The target is a nuclear transport factor 2 family protein from Brucella.

Target sequence: MNVETFLQADRLRHDAFIAGDTDVLNRLMADECLYIHTTGNIDRKDELINKIASRALIYHAIENSVDHAILYENNTAIIAGRLRMSLERTGIPAAVHIRYCCAWKHDTTGPQMISWQSTPLAAS

Starting nanobody, numbered sequentially along the chain: DVQLQASGGGSVQAGGSLRLSCVASQNIDDFLEMGWYRQVPGSQRERVALIIFADIIYAGSVEGRFTISRDNAKNSIYLQMNNLKPEDSAVYYCRAYLNRAYWGQGTQVTVSS

Here is the predicted structure of the unmutated complex.
Amino acid sequence: MNVETFLQADRLRHDAFIAGDTDVLNRLMADECLYIHTTGNIDRKDELINKIASRALIYHAIENSVDHAILYENNTAIIAGRLRMSLERTGIPAAVHIRYCCAWKHDTTGPQMISWQSTPLAAS
Amino acid sequence: DVQLQASGGGSVQAGGSLRLSCVASQNIDDFLEMGWYRQVPGSQRERVALIIFADIIYAGSVEGRFTISRDNAKNSIYLQMNNLKPEDSAVYYCRAYLNRAYWGQGTQVTVSS
Repeated sequence: MNVETFLQADRLRHDAFIAGDTDVLNRLMADECLYIHTTGNIDRKDELINKIASRALIYHAIENSVDHAILYENNTAIIAGRLRMSLERTGIPAAVHIRYCCAWKHDTTGPQMISWQSTPLAAS
Repeated sequence: DVQLQASGGGSVQAGGSLRLSCVASQNIDDFLEMGWYRQVPGSQRERVALIIFADIIYAGSVEGRFTISRDNAKNSIYLQMNNLKPEDSAVYYCRAYLNRAYWGQGTQVTVSS
């Protein structure tokens, strides 16, 4: 596994968020995943996917700039970067600008994200 | 740039079979996912079958009747469609994901009762 494969999997995850594609999200997120939103709320995998499936959380657009990608043992990566996002939380629109850090593992079933966390950037 | 060429559509009576083929312009081991989608006029494209990493996912409406497969030597995936029903009539599209989604041209499947 090289770092480019993890970067591509993360891009597919963003596209799946926008599409509301919960089948793909189930494959790209590890069962143990901890997803920390810009609001500080933590979702487990099933909680996040249920919010997307019910359209309680809708992503309209995601612009990603990768700043760092670090590969460990050919099976683990840490990716850090910046997002500009347009989304809705329970029908309430939001535009956010964040610094993020996420971690990925790869096993025989493919790459899976194990954590996501973010910090708001100014003017978001 | 990735190009995908879908073929194998046609007309068949209900209960019949068709086999769709999709040839990619590059090694299909490079893709994170490859699959088949279909679209009836006025509706959004819906996923029919998907190969994603080591897994295969089918739409519930086609499970047990359709089989997706791959042939790496020919840079191809296939969709074997058995026991076809009139509601399977649609334009079928091949899709692959590398750095973004790439779509092939559609191939029409028409199932008459």

All structures and outcomes here are computer predictions, with nothing measured in a lab.

## Candidate 1

A54E/D55N/Y97N alters the starting design, our first baseline. A54 grazes the target's T108 and T109, D55 forms a salt bridge with its R27, and Y97 lies against and hydrogen-bonds to its L12 and D15. Could this weaken the interaction?

Yes, the prediction is far weaker, with no reliable pose. Losing the salt bridge and the tyrosine together may remove too much support.

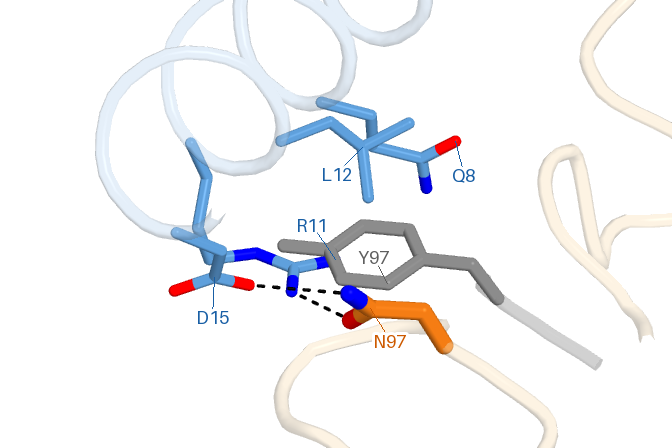
Y97N beside target Q8, R11, L12 and D15, with the old side chain gray, the new one orange and the target blue. Here and below, any dashes link polar atoms that lie close in one sampled model; the description keeps to bonds found in a majority of the models.

## Candidate 2

In L50F/F53S/Y97D/N99H, Y97 changes along with F53, which rests on the target's L28, G110 and P111. L50 and N99 only skim its V24 and R11. Would this help or hurt?

It hurts badly in the model, leaving the pose uncertain. Two aromatic rings give way to small polar groups, which probably cover nonpolar surface poorly.

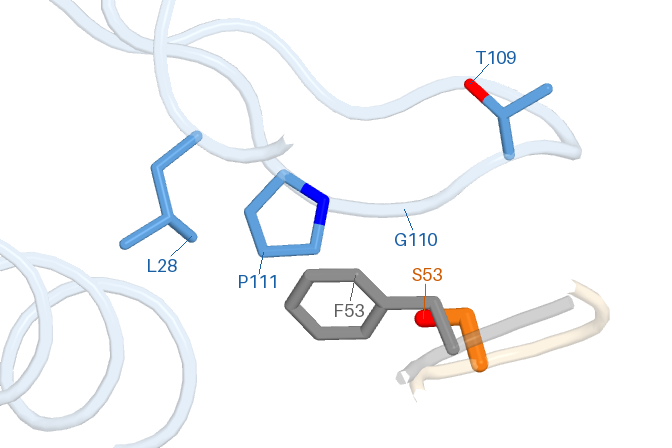
F53S overlaid on the baseline pose, near target L28, G110 and P111.

## Candidate 3

I57F/Y97F/L98D removes Y97's hydroxyl and replaces I57 and L98, which brush the target's D23/R27 and Q8, respectively. Where does it land relative to the baseline?

Far below, with no dependable predicted pose. Phenylalanine cannot supply tyrosine's side-chain hydrogen bonds, though the other mutations may also contribute.

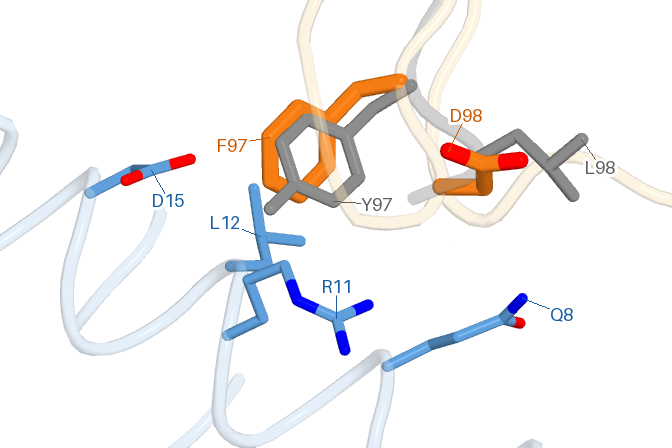
Y97F and L98D overlaid on the baseline pose, near target Q8, R11, L12 and D15.

## Candidate 4

L32Y/Y97F/N99K changes L32, which sits against the target's Q8 and L12, plus Y97 at its L12/D15 and N99 near its R11. Is the binder weaker or stronger?

Weaker, the model predicts, and its placement is unclear. The missing hydroxyl, extra bulk at 32 or a lysine near the target's arginine could each be responsible.

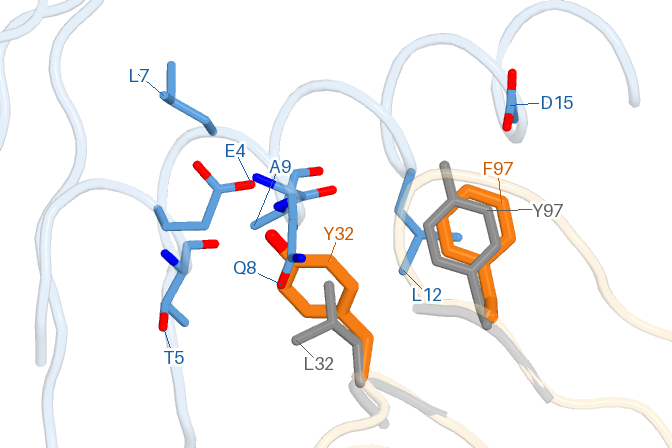
Y97F and L32Y overlaid on the baseline pose, near target Q8, L12 and D15.

## Candidate 5

L32D/F53S/A54T/L98Y replaces L32 and F53, which contact the target's L12 and L28, along with the lightly engaged A54 and L98. How should it rank against the baseline?

Far below in predicted binding, without a convincing pose. Stripping hydrophobic cover from both target leucines is a plausible cause.

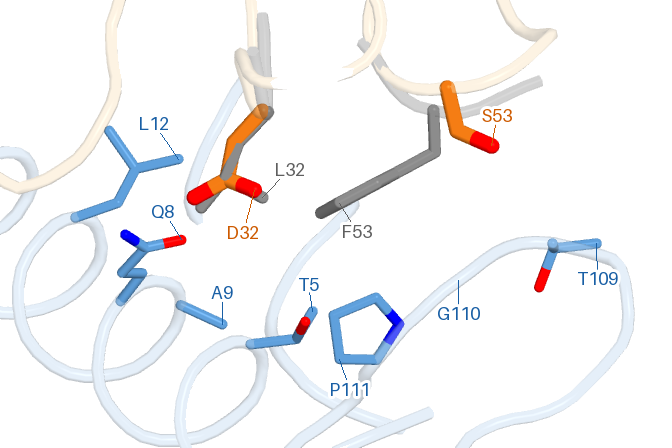
F53S and L32D overlaid on the baseline pose, near target Q8, L12 and P111.

## Candidate 6

L32N/E33Y/A54E changes L32 and E33, both against the target's L12, and A54 at the edge of its T108/T109 loop. Could this weaken the interaction?

Unlikely: it is predicted to be much stronger and becomes the baseline. N32 hydrogen-bonds to the target's Q8, Y33 covers its Q8, A9 and L12, and E54 only grazes its T108. Elsewhere, binder F53 reaches target T5, R95 pairs with target D15, and L98's backbone bonds to target R11. An amide partner for glutamine and a ring replacing a charge beside leucine both plausibly suit this helix.

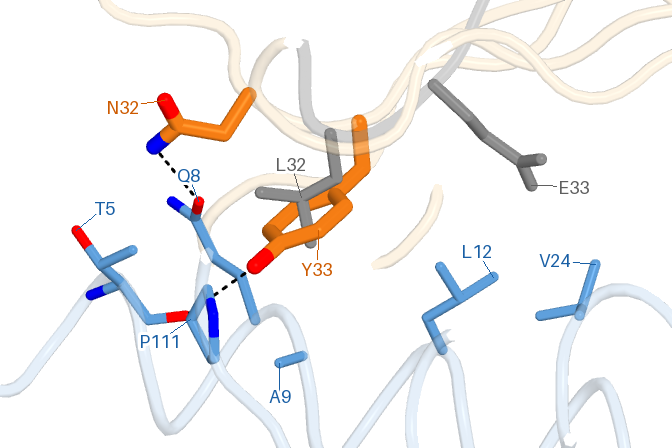
E33Y and L32N beside target Q8, A9 and L12.

## Candidate 7

N32L/I57F/N99S replaces N32, bonded to the target's Q8; I57, now against its D23 and R27; and N99, whose backbone now bonds to its R11. Would this help or hurt?

It is expected to hurt greatly, and no trustworthy pose emerges. Leucine cannot reproduce the amide's hydrogen bond, and a ring may fit poorly at 57.

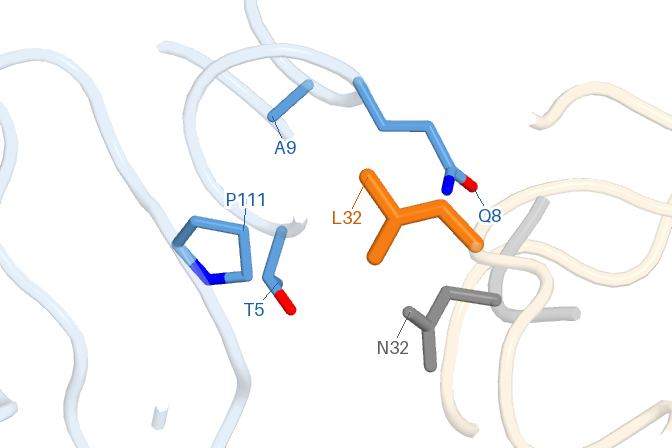
N32L beside target T5, Q8 and A9.

## Candidate 8

N32H/I57Q/Y58R/R100I changes the same N32 and I57, plus Y58 and R100, which skim the target's D23 and R11. Where does it land?

Below the baseline in the prediction. H32 touches the target's Q8 but hydrogen-bonds through its own backbone, Q57 bonds to the backbone of target D23, and R58 and I100 make no lasting contact. Binder D55 loses its salt bridge to target R27. Reduced contact with that arginine may explain the drop.

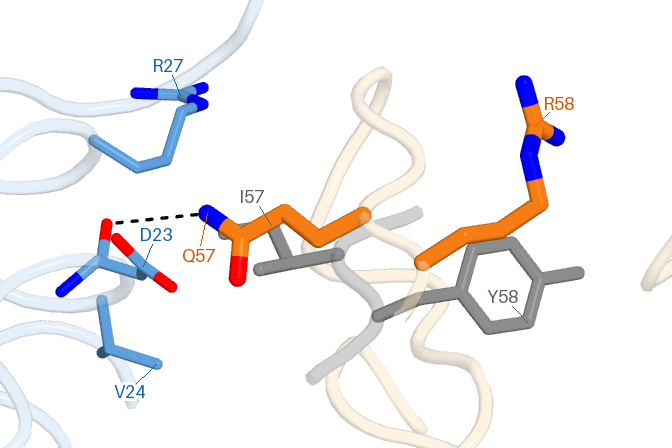
I57Q and Y58R beside target D23, V24 and R27.

## Candidate 9

In D29G/D55N/I56Y/Y97N, D29 and I56 have no stable target contact, D55 pairs with the target's R27, and Y97 rests on its R11 and L12. Weaker or stronger?

Stronger, by prediction, so this becomes the baseline. N55 hydrogen-bonds to the target's R27 and T109 backbone, and Y56's backbone also bonds to R27. N97 still touches target L12, G29 stays uninvolved, and D30's backbone gains a bond to target Q8.

The new hydrogen bonds may outweigh the lost salt bridges, which include binder R47 to target D23 and binder R95 to target D15. All of candidate 1's mutations are now present, so their effect appears to depend on their surroundings.

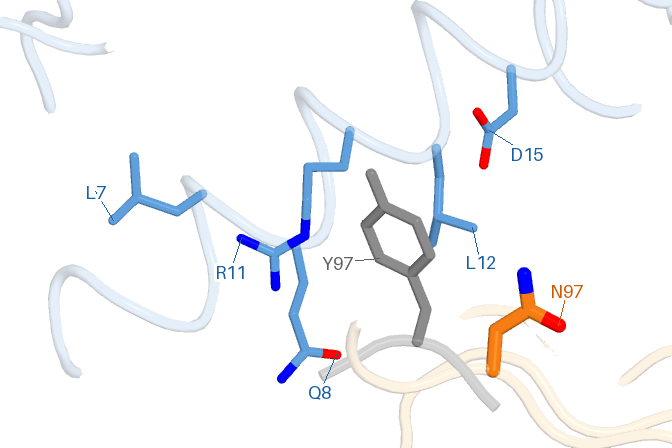
Y97N beside target Q8, R11, L12 and D15.

## Candidate 10

Y33Q/F53R/Y56R replaces three rings. Y33 lies on the target's L12, F53 now nestles among its T5, Q8, A9, L12, L28 and P111, and Y56's backbone bonds to its R27. How should it rank?

Far below the baseline, with no credible modelled pose. Burying arginine's charge in F53's largely nonpolar niche is probably costly.

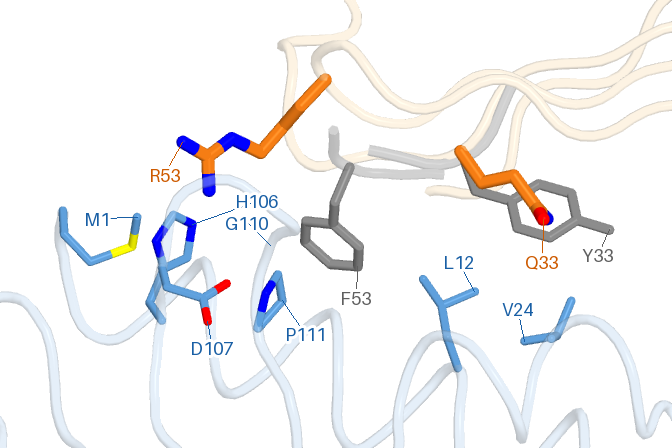
F53R and Y33Q overlaid on the baseline pose, near target L12, V24 and P111.

## Candidate 11

F53Y/I57L/N99S adds a hydroxyl to F53 in that niche, reshapes I57 on the target's D23, V24 and R27, and shortens N99 near its R11. Could this weaken the interaction?

Yes, the predicted loss is large. Y53 shifts toward the target's M1 and H106, hydrogen-bonding to the latter but leaving its L12 and L28. L57 loses target R27, and S99 stays marginal. The hydroxyl may draw the ring out of its niche.

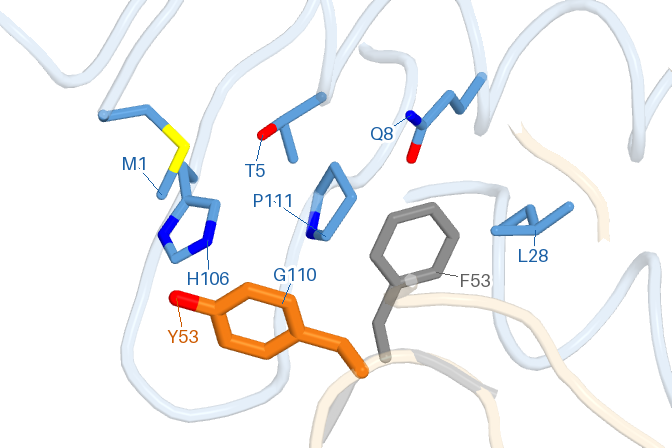
F53Y beside target M1, L28, H106 and P111.

## Candidate 12

F53Y/E54L/N55W changes the niche-filling F53, E54 against the target's T109, and N55, bonded to its R27 and T109. Would this help or hurt?

It hurts considerably in the prediction. Y53 bonds to the backbone of target A9 but loses its T5, Q8 and L12. L54 keeps touching target T109, while W55 spreads over that loop and R27 without asparagine's hydrogen bonds. Broader contact apparently cannot make up for these losses.

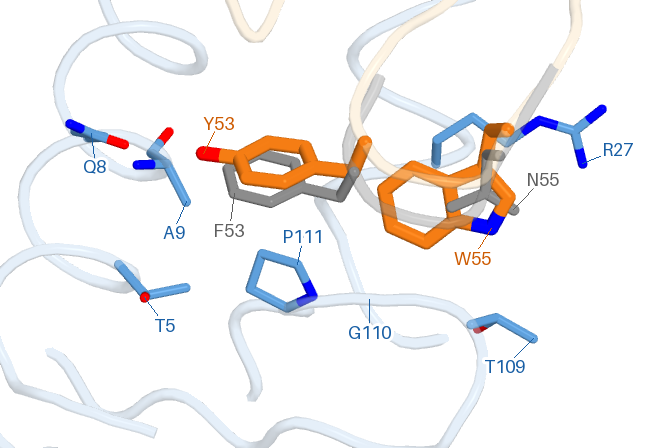
F53Y and N55W beside target A9, R27, T109 and P111.

## Candidate 13

Y33W/I52T/F53V alters Y33 on the target's L12, I52 on its V24 and L28, and F53 in the adjoining niche. Where does it land?

Far below the baseline, and the model cannot place it confidently. Valine probably underfills the niche, threonine brings polarity to a greasy patch, and tryptophan may crowd it.

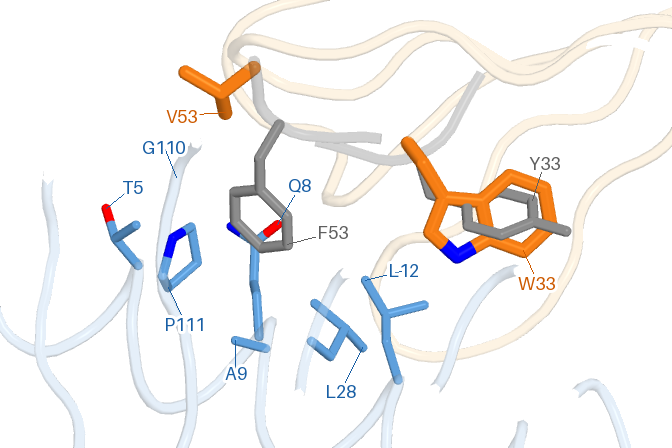
F53V and Y33W overlaid on the baseline pose, near target A9, L12, L28 and P111.

## Candidate 14

N55S/Y56F/L98F changes N55 and Y56, both bonded to the target's R27, and L98, which skims its Q8 and R11. Weaker or stronger?

Stronger in the model, making it the baseline. S55 preserves the bonds to target R27 and T109, and F56 keeps its backbone bond. F98 settles against the target's E4 and Q8, with its backbone bonded to target R11. That added coverage of the helix is a likely contributor, though it is not tested alone.

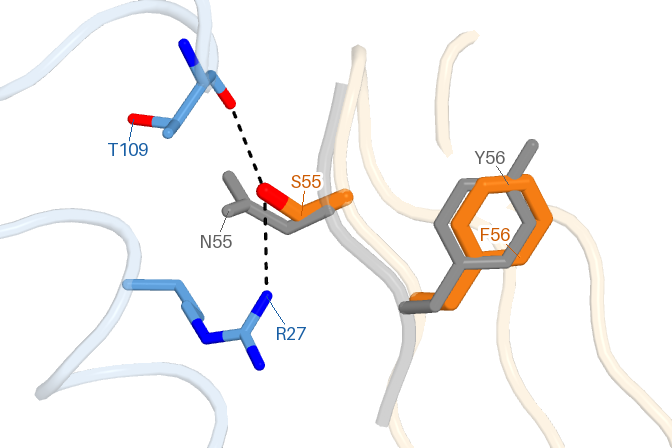
N55S and Y56F beside target R27 and T109.

## Candidate 15

Y33H/L50V/F53Y replaces Y33 and F53, which both touch the target's L12, and L50, just within reach of its V24. How should it rank?

Far below the baseline in expected binding, with the pose unresolved. Both rings become more polar, which may suit the leucine surface poorly.

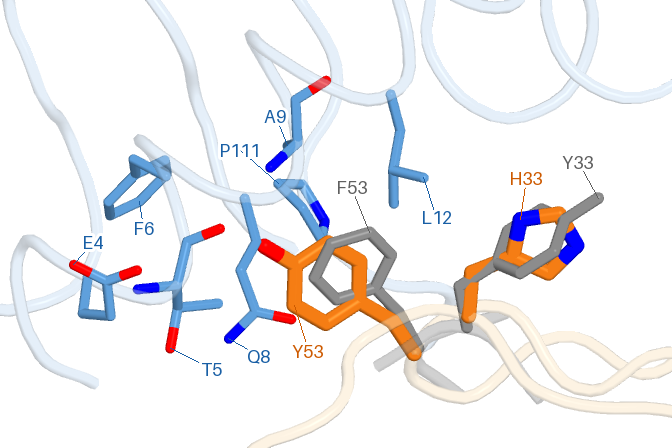
F53Y and Y33H overlaid on the baseline pose, near target Q8, A9, L12 and P111.

## Candidate 16

L50R/F53Y/E54D changes L50 near the target's V24, F53 in its niche and E54 against the target's T109. Could this weaken the interaction?

Yes, sharply, according to the model, and the binder adopts a different pose. R50 forms salt bridges with the target's D21 and D23, but Y53 keeps only its Q8 and D54 loses contact. The new charge pairs seem a poor trade for a filled niche.

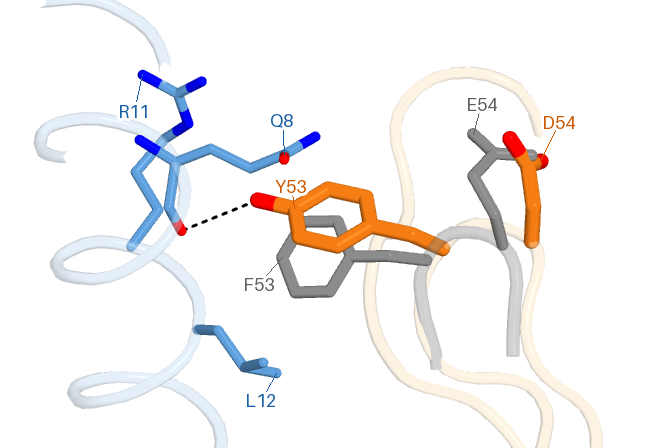
F53Y and E54D near target Q8, R11 and L12, with the old binder overlaid on the new pose.

## Candidate 17

In D30Q/Y33F/I57F, D30's backbone bonds to the target's Q8, Y33 covers its L12, and I57 spans its D23, V24 and R27. Would this help or hurt?

It is predicted to hurt a great deal. Q30 keeps the bond and F33 adds target V24, but F57 retains only target D23. Binder I52 leaves target V24 and L28, and binder F53 leaves target L12. The ring at 57 may be prying the hydrophobic contacts apart.

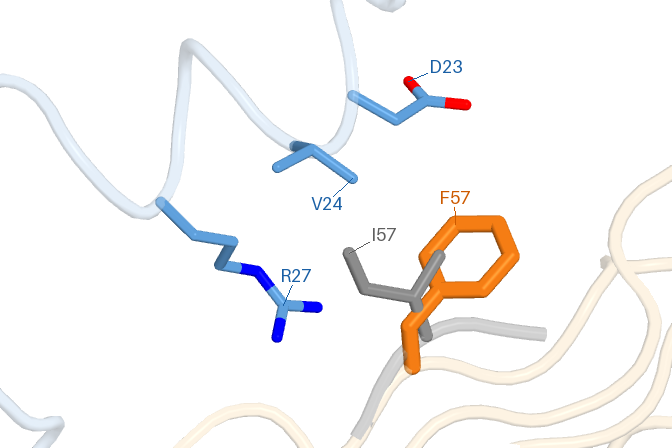
I57F beside target D23, V24 and R27.

## Candidate 18

F31S/E54T/F56D replaces F31, which brushes the target's Q8; E54, against its T109; and F56, backbone-bonded to its R27. Where does it land?

Below the baseline in predicted binding. T54 bonds to the target's backbone at T108 and T109, but S31 and D56 make no steady contact. Binder S55 loses its bond to target T109, and N32 and F53 loosen from target Q8. The removed rings may have helped position their loops.

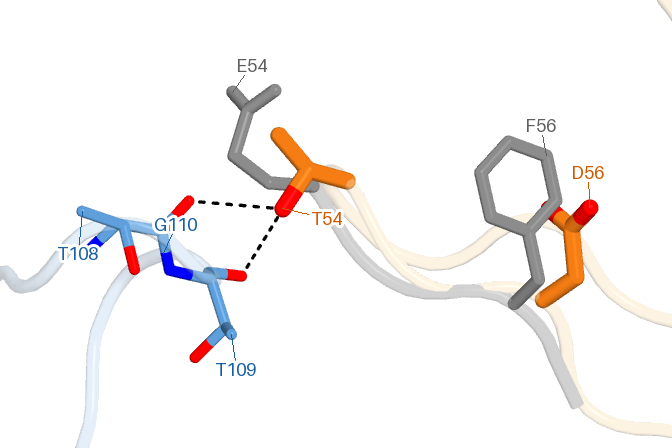
E54T and F56D beside target T108, T109 and G110.

## What this target favors

Candidate 14 is the best design, with a confidently modelled interface and far stronger predicted binding than the start. It carries D29G/L32N/E33Y/A54E/D55S/I56F/Y97N/L98F.

Final sequence: DVQLQASGGGSVQAGGSLRLSCVASQNIGDFNYMGWYRQVPGSQRERVALIIFESFIYAGSVEGRFTISRDNAKNSIYLQMNNLKPEDSAVYYCRANFNRAYWGQGTQVTVSS

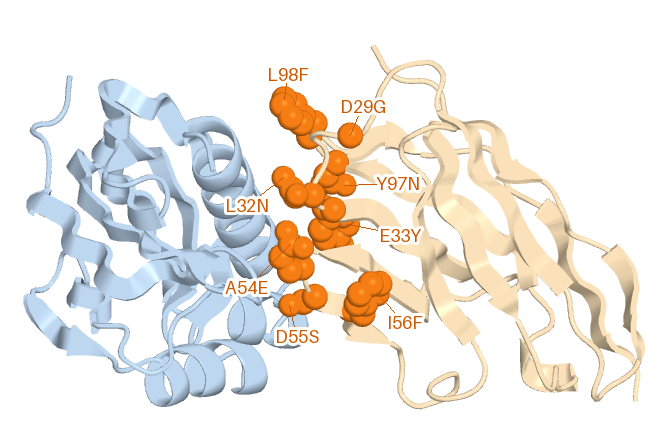
The final complex, with the target pale blue, the binder pale orange and side chains that differ from the start as orange spheres.

Since mutations always come in groups, each position's preference is an inference. The predictions favor a hydrophobic center: binder F53 in the niche around target A9, L12, L28 and P111, Y33 on target L12, and I52 and I57 against target V24. Every candidate replacing F53 or I57 fares worse, even with tyrosine or leucine, respectively.

Around that center, they favor asparagine at binder 32 to bond with target Q8, and serine or asparagine at 55 to link target R27 and T109. Phenylalanine suits 56, where the backbone bonds to target R27, and 98, where it lies along target E4 and Q8. Binder R47 keeps a salt bridge to target D21, while 97 tolerates a small amide once the other contacts are in place.

The predictions argue against polar or smaller residues at 53, rings at 57, and tryptophan at 55. They also discourage adding salt bridges at the expense of the hydrophobic center.